# Minibinder design against a Haloarcula hispanica O-methyltransferase-like protein

A tyrosine on one of the target's helices marked the site, offering a ring to pack against and a hydroxyl for hydrogen bonding. The starting 71-residue minibinder laid its helix across this tyrosine, with a strand and loops contacting the surrounding surface. All structures and binding outcomes here were computational predictions, and none was measured.

Target sequence: MQIPAELRELSEIVARRDPETVVEIGTARGGSFYIWCRHLNAQVVSIDLPENDPRSIGPGPHFFHEMDPDTDTAFIRGDSHSESTKQELIEILSGQDIDFLFIDGDHSYEGVKTDFELYRDLMAEDGIIALHDISSEWLDVQGFWDEIKDDYQTQEIVIPSTEKSSRNKLGIGIVRF

Starting binder: MKEKKVKVKVNDNYEVVYTVIEDDDEVILKDYKIIDLKTDKKPSKEDIKEINEVYDKIIKKYYGIELKKIN

Here is the predicted structure of the unmutated complex.
Amino acid sequence: MQIPAELRELSEIVARRDPETVVEIGTARGGSFYIWCRHLNAQVVSIDLPENDPRSIGPGPHFFHEMDPDTDTAFIRGDSHSESTKQELIEILSGQDIDFLFIDGDHSYEGVKTDFELYRDLMAEDGIIALHDISSEWLDVQGFWDEIKDDYQTQEIVIPSTEKSSRNKLGIGIVRF
Amino acid sequence: MKEKKVKVKVNDNYEVVYTVIEDDDEVILKDYKIIDLKTDKKPSKEDIKEINEVYDKIIKKYYGIELKKIN
């Protein structure tokens, strides 16, 4: 679930940086993956759980990958917390550092912490990491965000609920290096 | 939240089907399918372009994002 205004603001921030290499953890149905591939002139790699994993949301973005053959894209079916998935990514990147990393996979505290820490050393010196759900009352990403946000240069994208909305807060946190 | 299934004709060969769940502030787009109206043919480059134009409009409609990679 995403708040359109938050994703729109993130997409403009990312586009203005003109990244060469983009990695996403948590592909789901490929909505944000499609945006990165169509909005950016970048190599885009998306990582999601194996198709038969019970936590998987079903078919990945394979239809999208086939529908835009001129985009430099890859899709990794692996658990982002495993070293073998990280090594597969490193091979695909062929020595390139990550300019933009979008973490939207396992929304537990330990899940987001593991994704952040495991992939941190692949980031370009001026790269950014975006974390989804930094303000969700139902998800533990907020706990991790609160732990790290004073250690880095950060930005938050949080759109307030309207009086007529019953939505939970979601929010996007950006870490700049 | 209100759920609806939407069907959009792309051309004589294809249509796009998806589900939208929305309220005042939030949207979920899911269950994207490209329906081949003809049997056993992969889409041509022009079919792909037209399908992507439909999907770009869906993203603009619900997310307000103007995708700019295509000239």
């Amino acid at each position: 679930m995403q708040i359109p205004a938050e994703l729109r603001e993130l997409s403009e921030i990312v586009a203005r940086r003109d990244p060469e290499t983009v990695v996403e953890i948590g592909t789901a149905r490929g909505g944000s993956f499609y945006i990165w591939c169509r909005h950016l002139n970048a190599q885009v790699v998306s990582i999601d759980l194996p198709e038969n994993d019970p936590r998987s949301i079903g078919p990945g973005p394979h239809f999208f990958h086939e529908m835009d053959p001129d985009t430099d894209t890859a899709f990794i079916r692996g658990d982002s917390h495993s070293e073998s998935t990280k090594q597969e990514l490193i091979e695909i990147l062929s020595g390139q550092d990550i300019d933009f990393l979008f973490i939207d996979g396992d929304h537990s505290y330990e899940g987001v912490k593991t994704d952040f820490e495991l992939y941190r050393d692949l980031m370009a010196e001026d790269g950014i990491i975006a974390l989804h759900d930094i303000s969700s009352e139902w998800l533990d990403v907020q706990g991790f965000w609160d732990e790290i946000k004073d250690d880095y240069q950060t930005q938050e994208i949080v759109i307030p609920s309207t009086e007529k909305s019953s939505r939970n807060k979601l929010g996007i946190g950006i870490v700049r290096f | 939240m209100k759920e609806k299934k939407v069907k959009v004709k792309v051309n004589d060969n294809y249509e796009v089907v998806y589900t939208v769940i929305e309220d005042d502030d939030e949207v979920i787009l899911k269950d994207y399918k490209i329906i081949d109206l003809k049997t056993d043919k992969k889409p041509s480059k022009e079919d792909i372009k037209e399908i992507n134009e439909v999907y770009d409009k869906i993203i603009k409609k619900y997310y307000g994002i103007e995708l700019k990679k295509i000239n």

Each variant was built on the current lead and compared with it. All mutations were in the binder.

Variant 1. K33->Y and I34->F, in the third strand, were favored by the calculation. Binder K33 had made no lasting contact, whereas the tyrosine lay against target R29. Binder I34 had only grazed target F63, while the phenylalanine packed against both F63 and M67. Replacing a positive charge near an arginine and covering more hydrophobic surface could each have helped. Both mutations were kept.

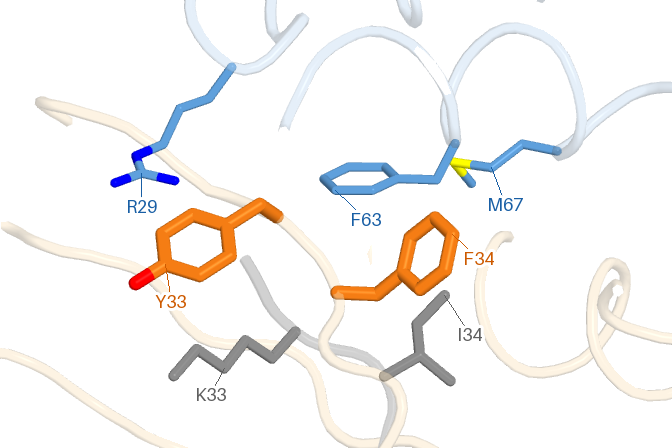
Binder I34->F and K33->Y near target R29, F63 and M67, with old side chains gray, new ones orange and target residues blue. Here and below, any dashes link polar atoms that lie close in one sampled model; only those that persist from model to model count as bonds in the text.

Variant 2. The calculation favored I48->Y with N52->Q, both in the helix. Binder I48 had touched target M67 and P69; the tyrosine covered F63, E66 and M67 and hydrogen-bonded to E66, suiting a greasy patch with a polar edge. Binder Q52 retained the backbone hydrogen bond to target Y34 and traded packing on R38 for M67. The pair was carried forward, its separate contributions unknown.

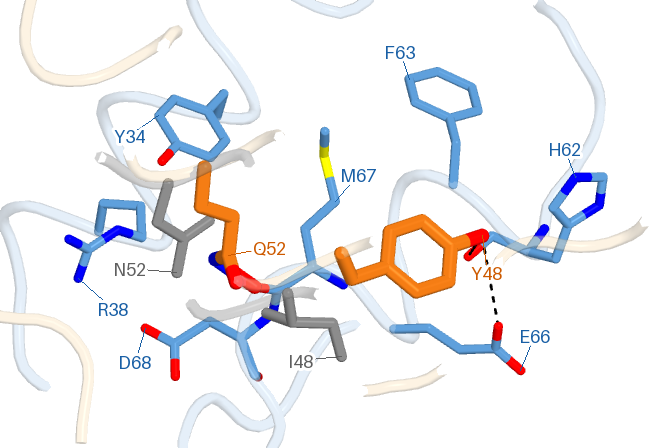
Binder I48->Y and N52->Q beside target Y34, F63, E66 and M67.

Variant 3. K69->E and I70->V, in the C-terminal loop, were favored and kept. Both positions merely brushed target R38 before and after, so their contacts explained little, although a glutamate may suit that positive neighborhood better. Nearby, binder I65 gained contact with target S11, and the backbone of binder E66 hydrogen-bonded to target H39.

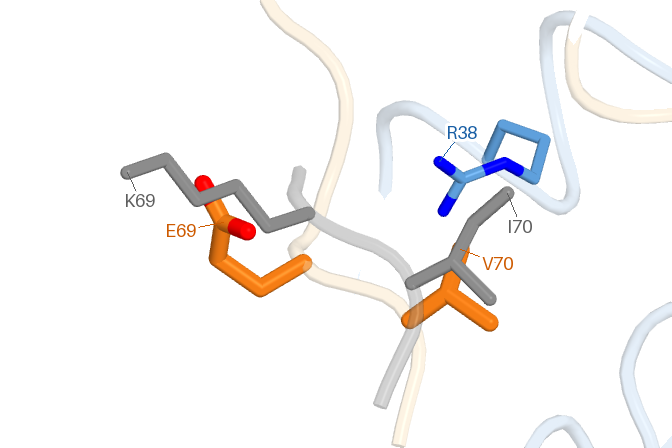
Binder K69->E and I70->V near target R38.

Variant 4. I58->L, in the helix, was disfavored by the calculation and dropped. Neither side chain contacted the target consistently. The salt bridge from binder D31 to target R29 disappeared, as did the contact of binder I65 with target S11, suggesting an indirect effect.

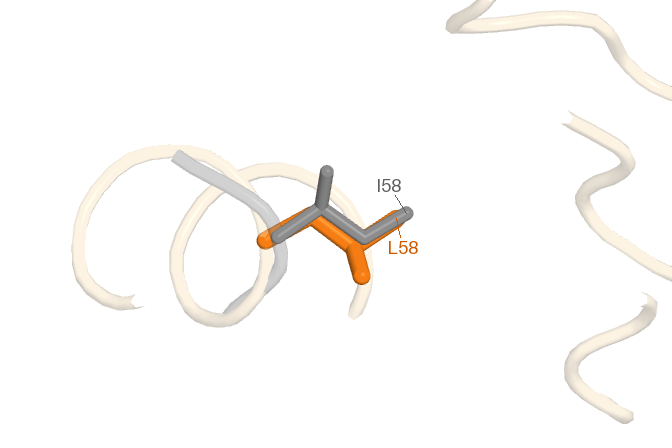
Binder I58->L, with no target residue close enough to draw.

Variant 5. K30->Y in the third strand with I65->T in the C-terminal loop was strongly disfavored, and no reliable complex was predicted. Binder K30 had rested on target M1, and binder I65 had nestled among target R8, S11, I35 and H39. A smaller, polar threonine would plausibly fill that space poorly, but either mutation could have been responsible. Neither was kept.

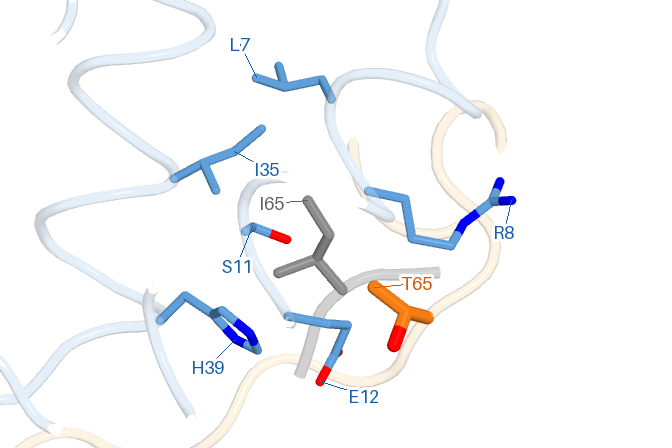
Binder I65->T among target R8, S11, I35 and H39.

Variant 6. The calculation was essentially indifferent to E26->D, in the third strand. The glutamate had hydrogen-bonded to target N168; the shorter aspartate bonded instead to target S161 and the backbone of T162. This polar loop apparently offered comparable partners for either acid. The current lead retained E26.

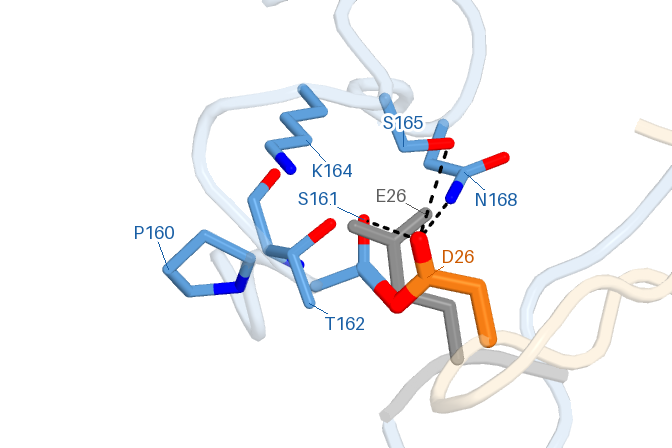
Binder E26->D beside target S161, T162 and N168.

Variant 7. Y18->F in the second strand, T39->G in a loop and I58->L in the helix were together favored. None of these positions had held a steady target contact, and afterward only binder G39 grazed target R55. Elsewhere, binder I21, L29 and Y33 gained contacts with target M1, P4 and S56, respectively, perhaps through a shift in pose. All three mutations were kept, including I58->L, which had been disfavored alone.

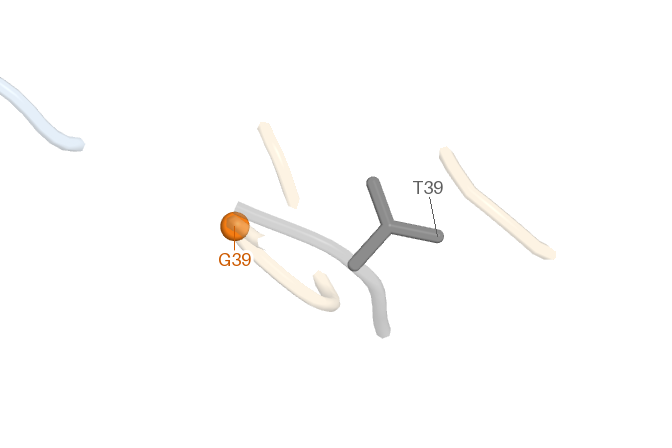
Binder T39->G, with no target residue near enough to show.

Variant 8. The calculation strongly disfavored Y33->K with F34->V, and both were discarded. Binder Y33 had packed against target R29 and S56, whereas lysine put a positive charge beside that arginine. Binder F34 had by now settled against target I57, with a hydrogen bond between their backbones; valine touched only target F63. Repulsion and lost packing were both plausible causes.

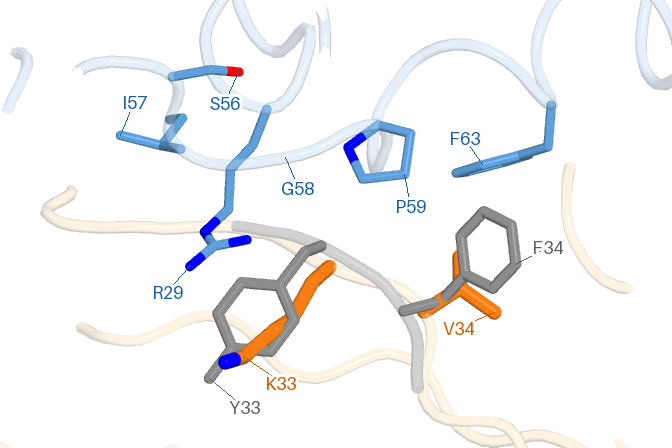
Binder F34->V and Y33->K near target R29, S56, I57 and F63.

Variant 9. I65->Q alone was strongly disfavored and was not kept. The isoleucine had packed against target R8, I35 and H39, and with glutamine the prediction found no dependable binding arrangement. This spot probably needed a nonpolar side chain, since burying an amide without hydrogen-bond partners is costly.

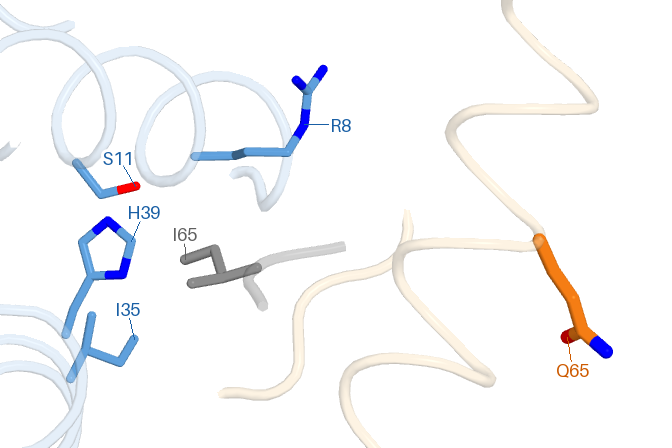
Binder I65->Q, laid onto the earlier design's pose, near target R8, S11, I35 and H39.

Variant 10. K30->R and I35->L, in the third strand, were disfavored. Arginine scarcely reached target M1, where lysine had packed, and leucine lost the isoleucine's faint contact with target R55. Neighboring binder F34 also lost its packing and backbone bond with target I57, so these conservative mutations may have displaced the strand. The current lead stood.

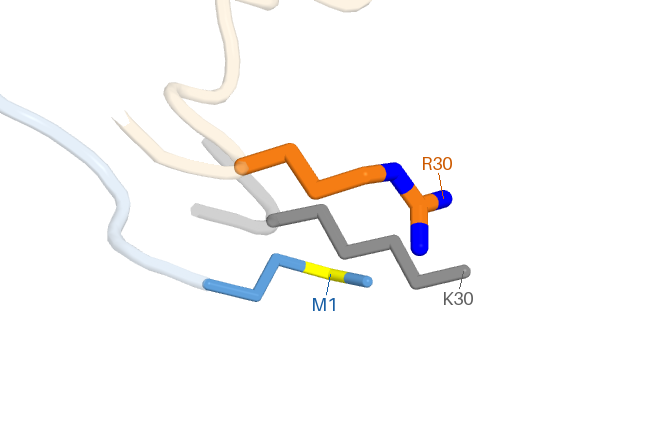
Binder K30->R beside target M1.

Variant 11. Y32->M, in the same strand, was favored by the calculation and carried forward. The tyrosine had packed on target G31 and hydrogen-bonded to its backbone; methionine kept only the packing. Binder I65 also gained contacts with target L7 and S11. A flexible side chain may have let the surfaces settle together, outweighing the lost bond.

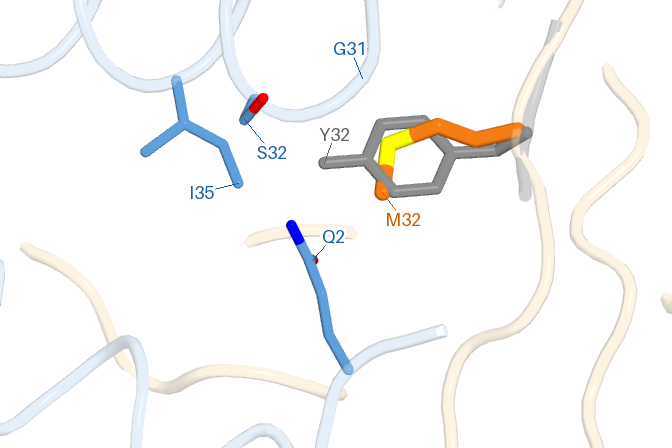
Binder Y32->M near target Q2, G31, S32 and I35.

Variant 12. F34->L with G64->Y, the latter in the C-terminal loop, was strongly disfavored and dropped. Binder F34 had covered target I57, G58 and P59 and bonded to the I57 backbone, while leucine touched only target F63. Binder position 64 barely reached target R8 either way. Losing the ring was a plausible cause, though replacing glycine could also have strained the loop.

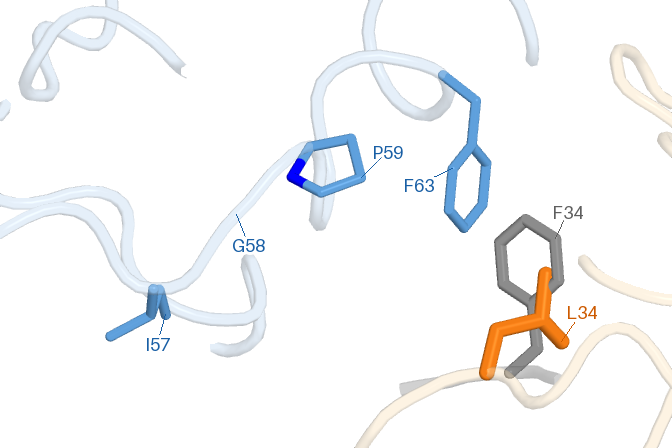
Binder F34->L near target I57, G58, P59 and F63.

Variant 13. K41->E in a loop and K49->E in the helix left the calculated outcome about the same and were not adopted. Binder position 41 stayed clear of the target, and position 49 packed against target M67 as either residue. That contact probably depended on the side chain's carbon atoms more than its charge.

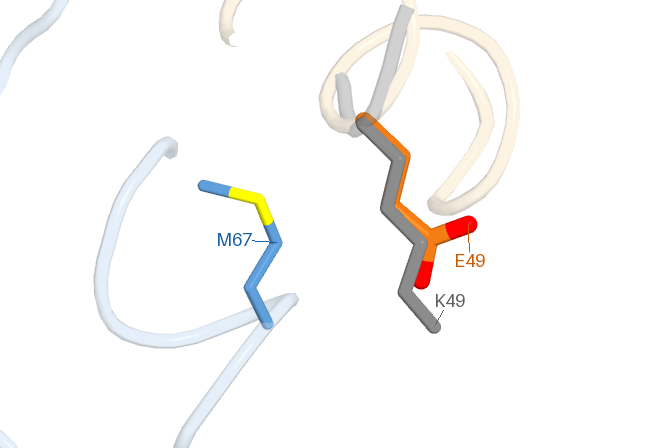
Binder K49->E beside target M67.

Variant 14. The calculation disfavored the combination of Y33->Q, I35->V and I65->L. Binder Q33 kept contact with target R29 but lost S56, and binder V35 no longer brushed target R55. Binder L65 still touched target R8, S11 and H39 but missed L7 and I35, suggesting that shape mattered there as well as hydrophobicity. No single mutation could be blamed, and none was retained.

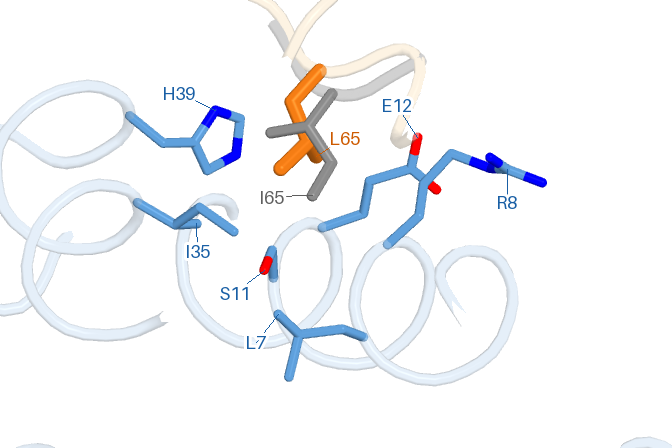
Binder I65->L among target L7, R8, S11, I35 and H39.

Variant 15. K45->G and Y63->I, both in the helix, were strongly disfavored and discarded. Glycine gave up the lysine's packing on target M67 and may have destabilized the helix. Isoleucine preserved the tyrosine's contacts with target P4, L7 and R8, but lost packing on I35 and a hydrogen bond to Q2. Binder F34 also came away from target I57, G58 and P59.

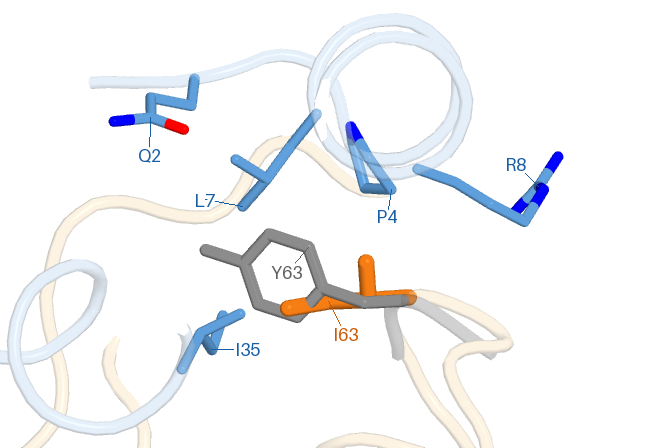
Binder Y63->I near target Q2, P4, L7, R8 and I35.

Variant 11 was the best design overall, combining the mutations of variants 1, 2, 3, 7 and 11. The calculation strongly favored it over the start and modelled its interface with confidence.

Final binder: MKEKKVKVKVNDNYEVVFTVIEDDDEVILKDMYFIDLKGDKKPSKEDYKEIQEVYDKLIKKYYGIELKEVN

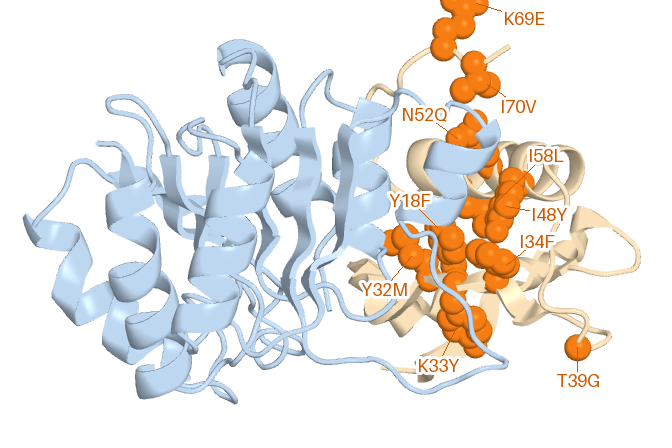
The final complex, with the target pale blue, the binder pale orange and side chains differing from the start as orange spheres.

The predictions favored a binder whose helix covered target Y34 with Q52, Y55 and I59, while binder D56 hydrogen-bonded to that tyrosine and paired with target R38. They favored isoleucine at binder position 65, against target L7, I35 and H39, and flexible methionine at binder position 32, over target G31. Aromatic side chains featured in the favored combinations, though none of these was tested alone: binder Y33 on target R29, binder F34 on the I57–P59 loop, binder Y48 on target F63 and M67, and binder Y63 on target P4 and L7.

The clearest thing to avoid was a polar side chain at binder position 65. Variants that removed the rings at binder positions 33, 34 or 63, including one that placed lysine beside target R29, were also disfavored. The calculation tolerated either acid at binder position 26 and the joint charge reversal at 41 and 49.